Designing a minibinder against a DUF5615 domain-containing protein

A phenylalanine on a helix of the target, a DUF5615 domain-containing protein, offered its aromatic ring to the binder, in a site where nonpolar side chains lay among charged and polar ones. The binder was a helical miniprotein of 72 residues. All structures and binding outcomes here were predicted from computer models, and none was measured.

Target sequence: MSVLSFIADVHISPLTVMALQREGYDILRVTEFLPRTASDTEILNFARIHNRIILTQDLDFSALVALGGYIQPSLITLRLSSAQPDVVSRRLLEVLPNLEQMLIDGSAITIEDNAVRVRKLPI

Starting design: MSKRERLLKKFAELIEKYVESEKAKREAFEALKNNRNEPLYKIHFAVAEVAFRHGLRKITNLLLEAFRKIAQ

Backbone model:
Amino acid sequence: MSVLSFIADVHISPLTVMALQREGYDILRVTEFLPRTASDTEILNFARIHNRIILTQDLDFSALVALGGYIQPSLITLRLSSAQPDVVSRRLLEVLPNLEQMLIDGSAITIEDNAVRVRKLPI
Amino acid sequence: MSKRERLLKKFAELIEKYVESEKAKREAFEALKNNRNEPLYKIHFAVAEVAFRHGLRKITNLLLEAFRKIAQ
Repeated sequence: MSVLSFIADVHISPLTVMALQREGYDILRVTEFLPRTASDTEILNFARIHNRIILTQDLDFSALVALGGYIQPSLITLRLSSAQPDVVSRRLLEVLPNLEQMLIDGSAITIEDNAVRVRKLPI
Repeated sequence: MSKRERLLKKFAELIEKYVESEKAKREAFEALKNNRNEPLYKIHFAVAEVAFRHGLRKITNLLLEAFRKIAQ
């Protein structure tokens, strides 16, 4: 049972969210709680209030976290060459087990096809 | 009873039952009152933000679950 809780922004496929849920991850889609027109600031604030790691494909959240000087929540930014949900899901499931402590401690993590880059918050 | 009415009633019940600090309770009820006519997600957001600022993680979880159940 994972101690980590995630929230996926609008660009993350529902299929990826379902695949992670099937593997036991506590991950919710942001559209369950906010309208599709919600700002990145609203999504970030929601994630902070509910202690959820943001899963996104966009660098905008890194900029907001940096400007705010926040130490939580952790942030995962996907920079993969493929957007296919099964490819994205497989990559996440491959790397997430090794990221648990860094995600607990507060990190901005960039996941690429062949690398995982970690920056301790604040950034 | 409308989704709005159910949400407002449920949130008032949760605040009354689980928020012990008088300051936090007052702020949470003010947030509920001031946002009662906003879209439902904004009602949730406003009350949850108060709970968060006071470090009340249990009630933020209860508010989230109530919102998910009532407002979907």

In the starting model, that phenylalanine, target F33, met L64, F67 and R68 on the binder's fourth helix, and L64 also reached target F46 and H50. On the binder's third helix, Y41 lay against target L34 and P35, F45 against target E42, N45, F46 and I49, and F52 against target R48 and I49. Each variant was made from the best design so far, initially the starting design, and its mutations were carried forward only if predicted binding improved.

1. For R57H/T60H, predicted binding deteriorated sharply relative to the starting design. On the binder's fourth helix, R57 had only grazed target N51, and T60 had grazed target I49 and H50. With both histidines present, the binder could not be placed reliably. The rings may have fitted poorly at this margin, but neither mutation could be blamed individually.

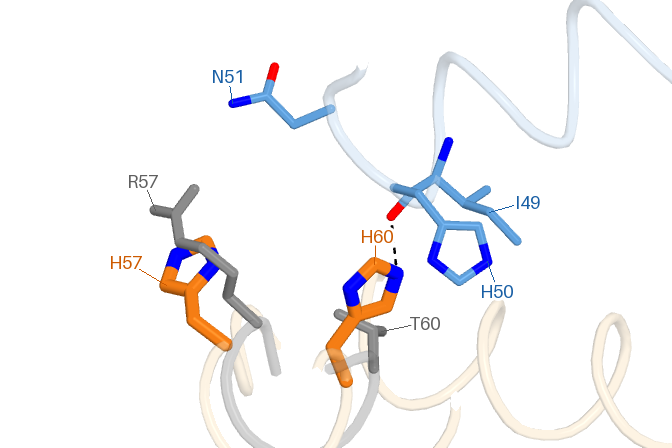
R57H/T60H near target I49, H50 and N51, with the old side chains in gray, the new ones in orange and target residues in blue. Dashes in these pictures mark polar contacts in a single prediction; some don't hold up in repeat predictions, and the text doesn't count them.

2. When L64Y/F67W was made, predicted binding went down steeply. Binder L64 and F67 had both rested on target F33 from the fourth helix, and the variant gave no dependable model of the complex. Both mutations added bulk around the same target ring, so crowding was a plausible cause.

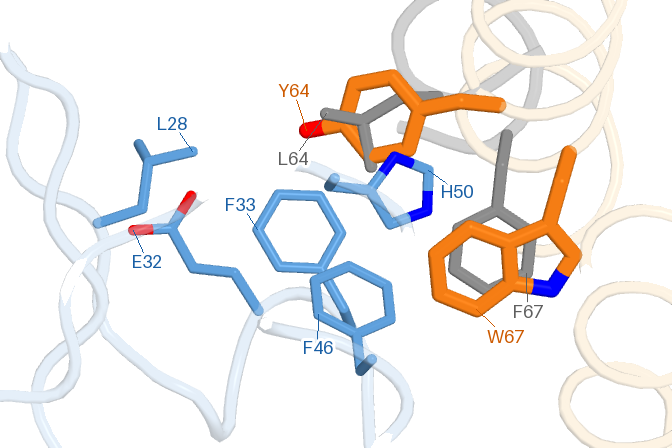
L64Y/F67W beside target L28, E32, F33, F46 and H50.

3. The E49F variant was predicted to underperform the best design so far by a wide margin. Binder E49, on the third helix, had made only light contact with target I49. A phenylalanine might seem a natural partner for an isoleucine, yet the position of the binder became uncertain, leaving no new contacts to explain the loss.

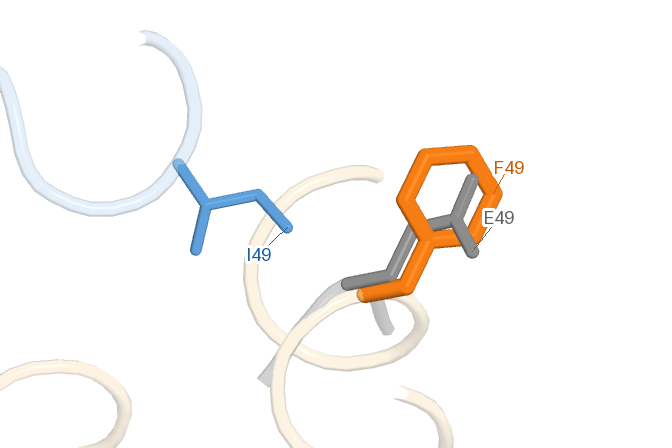
E49F beside target I49.

4. Under E49L, predicted binding was impaired. Leucine offered target I49 a smaller nonpolar partner, and the penalty was milder than with phenylalanine, but again no reliable complex emerged. The two results suggested that the charge or flexibility of the binder's glutamate mattered more than its faint contact implied.

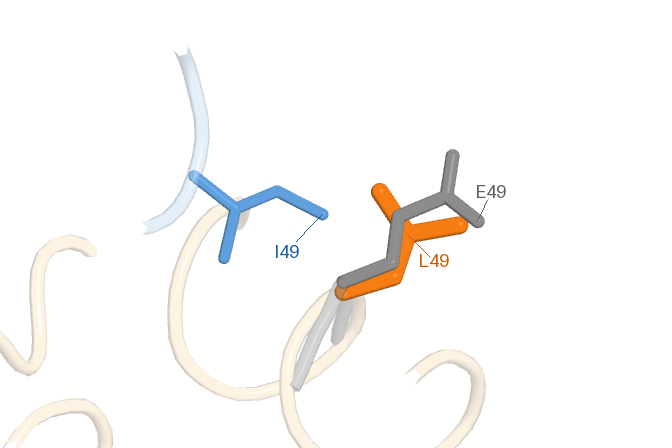
E49L beside target I49.

5. For R57Y/R68W, computed binding deteriorated. The two arginines on the binder's fourth helix had faced different parts of the site, with R57 brushing target N51 and R68 lying against target F33. Aromatic replacements removed both positive charges and left the binding geometry unresolved. The share of each mutation remained unknown.

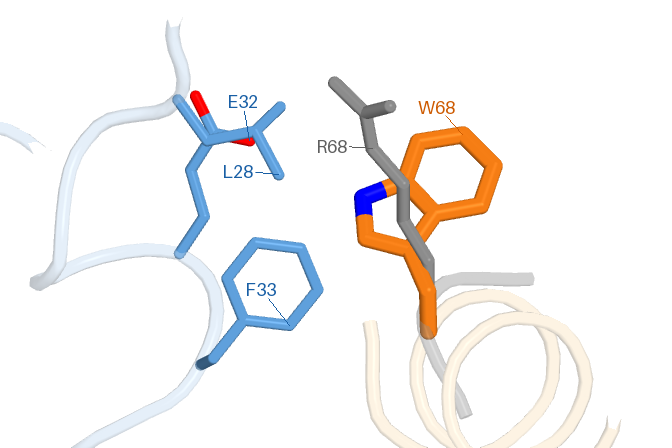
R68W beside target L28, E32 and F33.

6. When F52M was made, predicted binding stayed about level. On the binder's third helix, F52 had covered target R48 and I49, whereas M52 kept only I49. Elsewhere, binder Y41 gained a hydrogen bond to target E42. A flexible nonpolar chain apparently served about as well as the ring, but it brought no advantage and F52 remained.

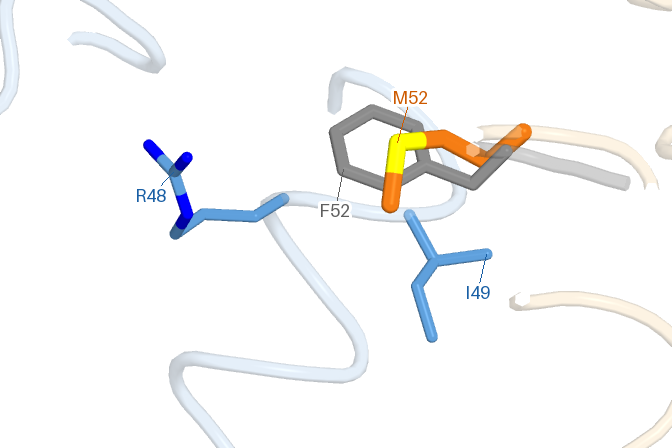
F52M beside target R48 and I49.

7. The F67W/R68F variant was predicted to underperform the best design so far. Binder F67 and R68 had both leaned on target F33, and their replacements yielded no trustworthy placement. Aromatic rings often pack well together, but only with suitable room and orientation, which this pair may have lacked.

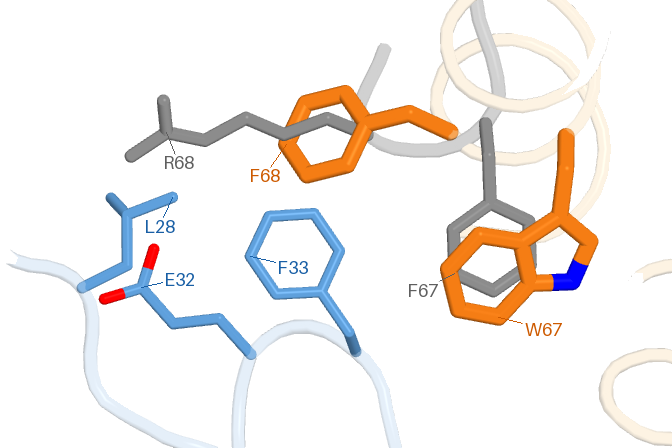
F67W/R68F beside target L28, E32 and F33.

8. Under F45Y/F52Y, predicted binding was greatly improved. Each mutation added a hydroxyl to a ring on the third helix. Binder Y45 kept target N45 and F46, exchanged target E42 and I49 for L34, and formed a hydrogen bond to N45. Binder Y52 retained the packing against target R48 and I49 and added a hydrogen bond to R48, while binder R68 newly reached target L28. Tyrosine plausibly suited a surface of mixed polarity, although the gain could not be assigned to either mutation alone. This variant became the best design so far.

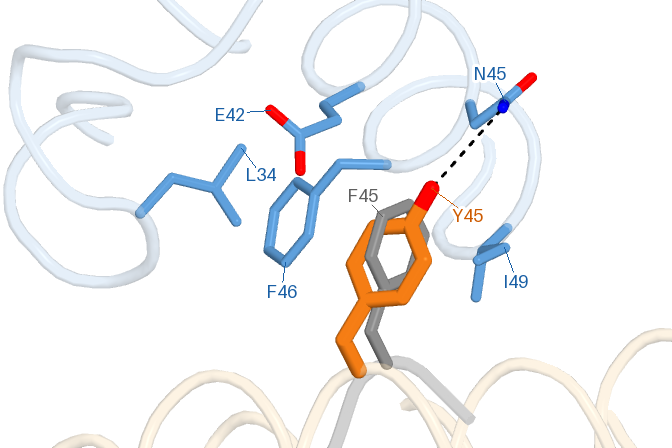
F45Y beside target L34, E42, N45, F46 and I49.

9. For E49V, predicted binding deteriorated sharply relative to the new best design. Binder E49 had by now settled against target I49, which the shorter valine scarcely reached, and binder Y45 also lost its contact with target F46. All three nonpolar replacements had fared poorly, perhaps because glutamate could lay its methylene groups on the isoleucine while keeping a charged tip in water.

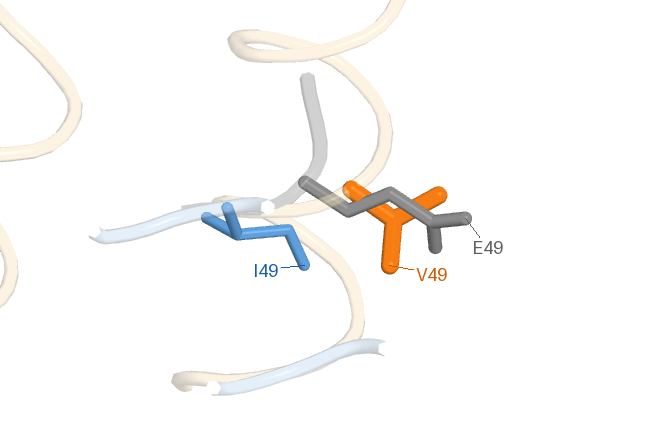
E49V beside target I49.

10. When K58I was made, modelled binding stayed essentially where it was. Neither lysine nor isoleucine at this position on the binder's fourth helix made lasting contact with the target. Neighbouring binder R57 lost its contact with target N51 at no evident cost. The mutation was not carried forward.

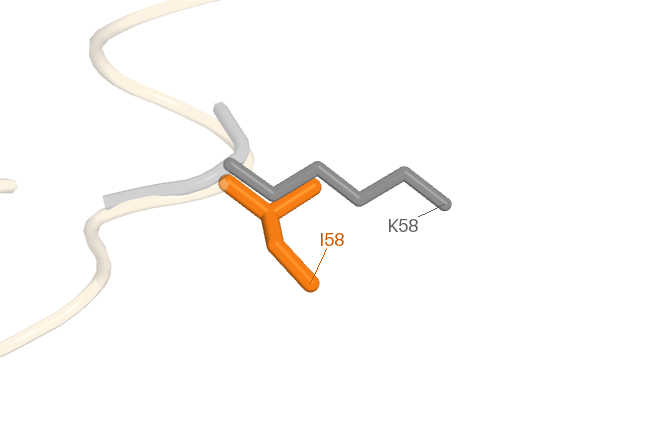
K58I, with no target residue near enough to be drawn.

11. The L64F variant was predicted to fall far short of the best design so far. Binder L64 had fitted against target F33 and H50, and with phenylalanine the complex could not be modelled with confidence. Together with the earlier variant containing L64Y, this single mutation suggested a space that accommodated leucine but not an aromatic ring.

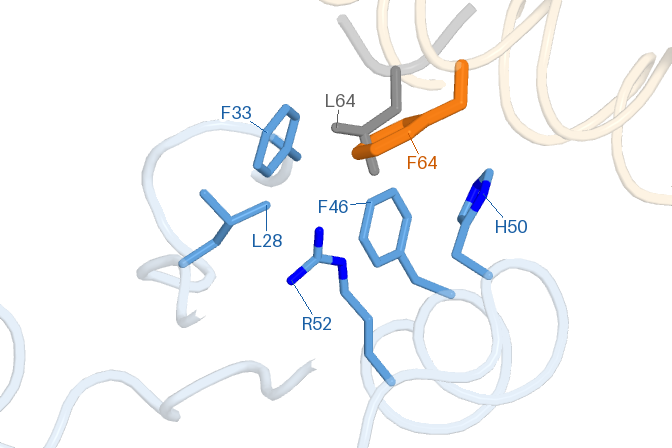
L64F beside target L28, F33, F46, H50 and R52.

12. Under F67N, predicted binding was severely impaired. Binder N67 still touched target F33, and new hydrogen bonds linked binder H44 and the backbone of binder T60 to target H50, and binder Q72 to the backbone of target E32. Binder R57 lost target N51. The added bonds apparently could not make up for replacing a broad nonpolar ring with a small amide against target F33.

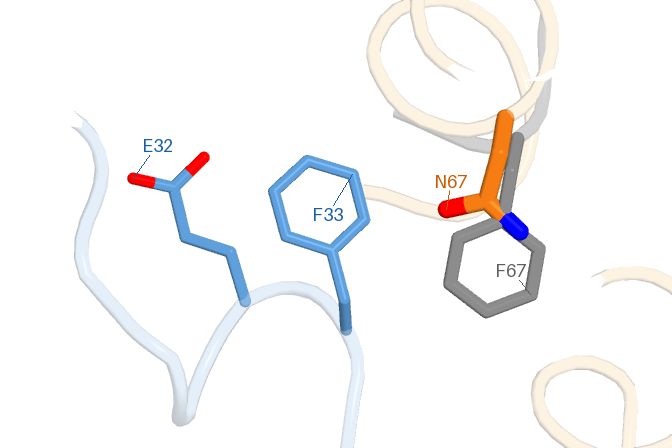
F67N beside target E32 and F33.

13. For R68Q, computed binding deteriorated greatly. Binder R68 had lain against target L28 and F33 and formed a salt bridge with target E32. Glutamine kept F33 but offered E32 only a hydrogen bond from a neutral group. The bond from binder Y52 to target R48 also disappeared, as did the contact of binder R57 with target N51. Loss of the charge pair was a likely contributor.

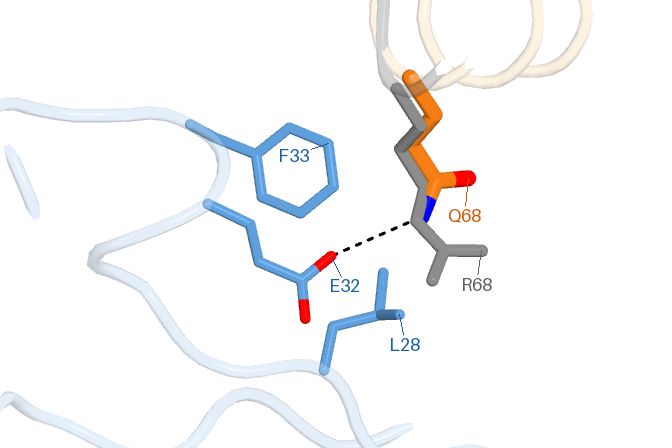
R68Q beside target L28, E32 and F33.

14. When Y41W/Y52T was made, predicted binding went down. On the third helix, binder W41 added target L34 to the existing contact with target P35. Binder T52 touched target I49 and hydrogen-bonded to its backbone, but no longer reached target R48. Binder R57 and R68 also lost target N51 and L28, respectively. Shortening residue 52 may have been costly, but the mutations were not examined separately.

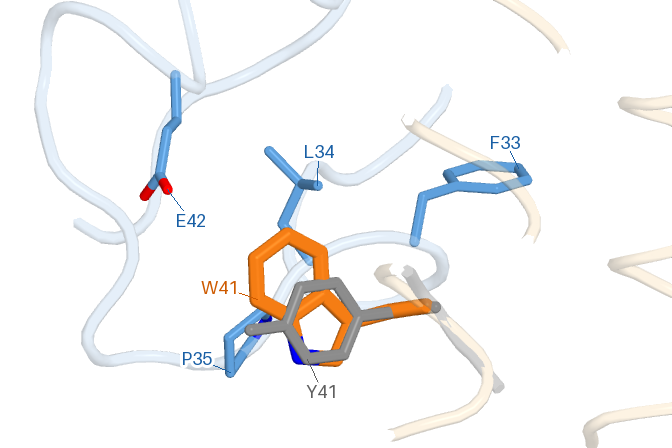
Y41W beside target F33, L34, P35 and E42.

15. The Y45Q variant was predicted to underperform the best design so far. Binder Q45 kept target L34 and F46 but lost both the packing and the hydrogen bond with target N45. Although binder Y41 gained a hydrogen bond to target E42, binder E49, R57 and R68 lost target I49, N51 and L28, respectively. A polar amide was probably a poorer partner for the target's leucine and phenylalanine.

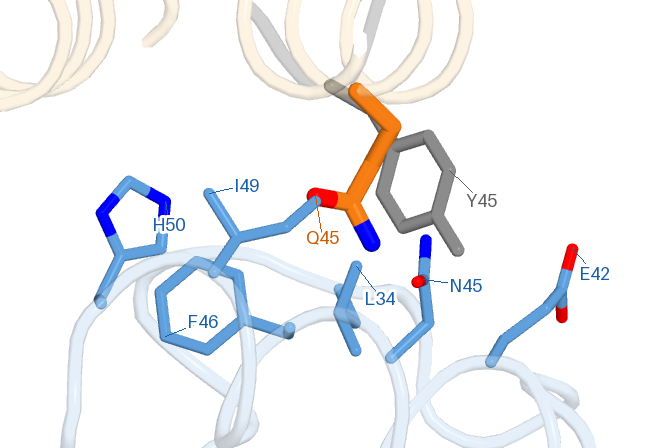
Y45Q beside target L34, E42, N45, F46, I49 and H50.

16. Under R68K, predicted binding was strongly impaired. Binder K68 stayed against target F33 but neither reached target L28 nor formed the salt bridge with target E32. Positive charge alone therefore seemed insufficient. Arginine's longer reach and flat guanidinium group probably allowed it to engage the ring and the carboxylate at once.

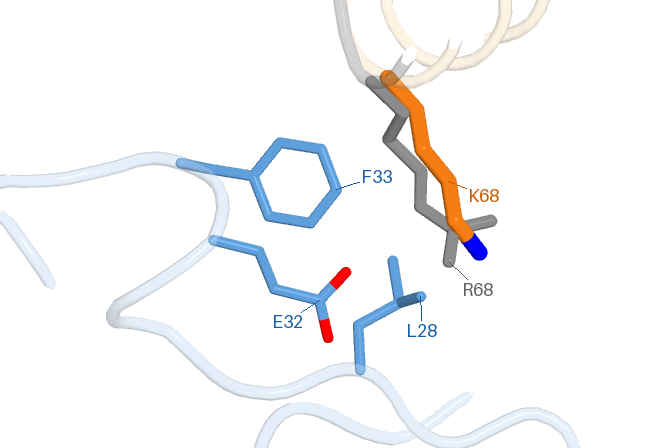
R68K beside target L28, E32 and F33.

17. For T60I, modelled binding deteriorated. Binder T60 had only skimmed target I49 and H50, and isoleucine made fuller contact with both, while binder Y45 lost its hydrogen bond to target N45. The extra bulk may have shifted the way the helices sat, but the contacts did not establish the cause.

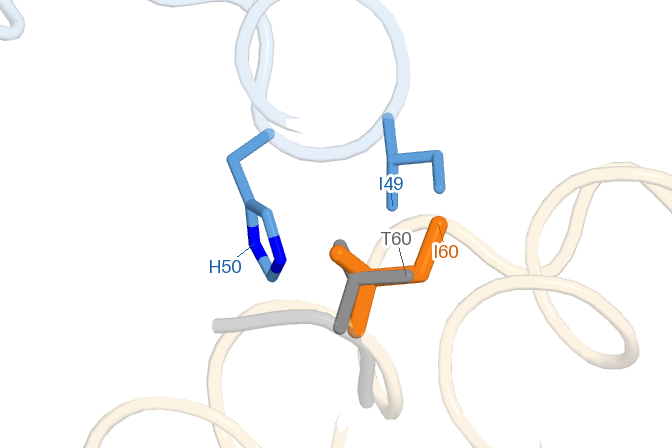
T60I beside target I49 and H50.

18. When Y45M was made, predicted binding went up. Binder M45 kept the packing against target L34, N45 and F46 without the tyrosine's hydrogen bond, so that bond appeared dispensable. Binder Q72 gained a hydrogen bond to the backbone of target E32, while binder H44 and R68 lost target F46 and L28, respectively. Being flexible like glutamine but nonpolar, methionine may have conformed better to this patch. The variant became the best design so far.

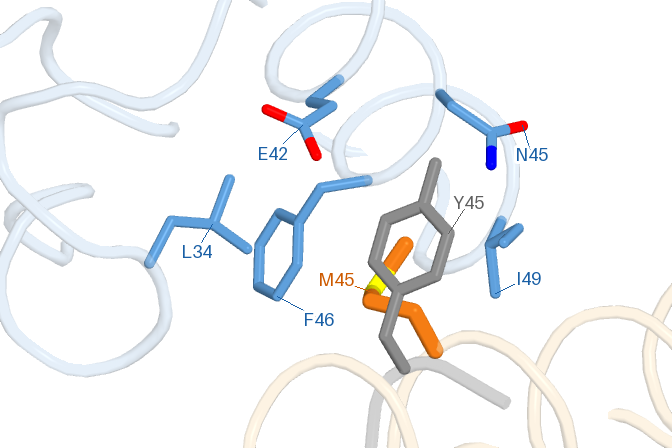
Y45M beside target L34, E42, N45, F46 and I49.

19. The N61D variant was predicted to perform like the best design so far. Position 61, on the binder's fourth helix, had no persistent contact with the target as either asparagine or aspartate, which probably explained why the added negative charge mattered little. Binder N61 was retained.

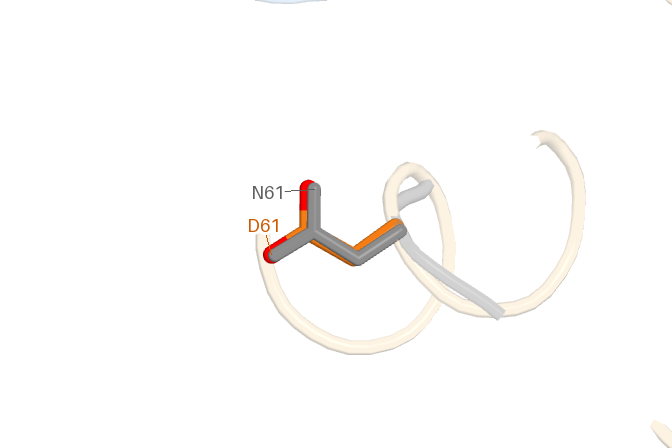
N61D, with no target residue near enough to be drawn.

The best design overall was variant 18, which differed from the start by F45M/F52Y. It was predicted to bind far better than the starting design, and its interface was modelled with confidence.

Final design: MSKRERLLKKFAELIEKYVESEKAKREAFEALKNNRNEPLYKIHMAVAEVAYRHGLRKITNLLLEAFRKIAQ

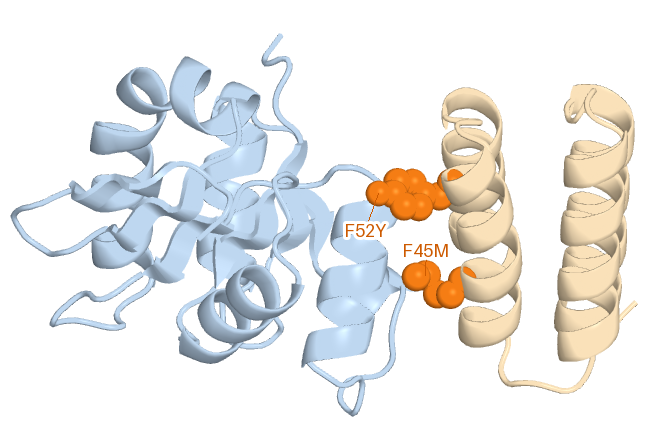
The whole final complex, with the target in pale blue, the binder in pale orange and the side chains changed by F45M/F52Y as orange spheres.

Taken together, the predictions favored a binder that surrounded target F33 from the fourth helix. This called for leucine at binder position 64, also touching target F46 and H50, phenylalanine at 67, and arginine at 68 to form the salt bridge with target E32. Binder Q72 added a hydrogen bond to the backbone of that same glutamate.

On the third helix, the predictions favored flexible, nonpolar methionine at binder position 45, against target L34, N45 and F46, ahead of tyrosine and then glutamine. Binder Y41 covered target L34 and P35. Target I49 was met by binder E49, by the small T60 of the fourth helix, and by Y52, which also lay against target R48, although the benefit of that tyrosine was seen only in a double mutation.

Binder positions 58 and 61 tolerated the mutations tried. The changes to avoid in the binder, according to the predictions, were an aromatic ring at 64, a small polar residue at 67, lysine or glutamine at 68, glutamine at 45, nonpolar replacements at 49, and added bulk at 60.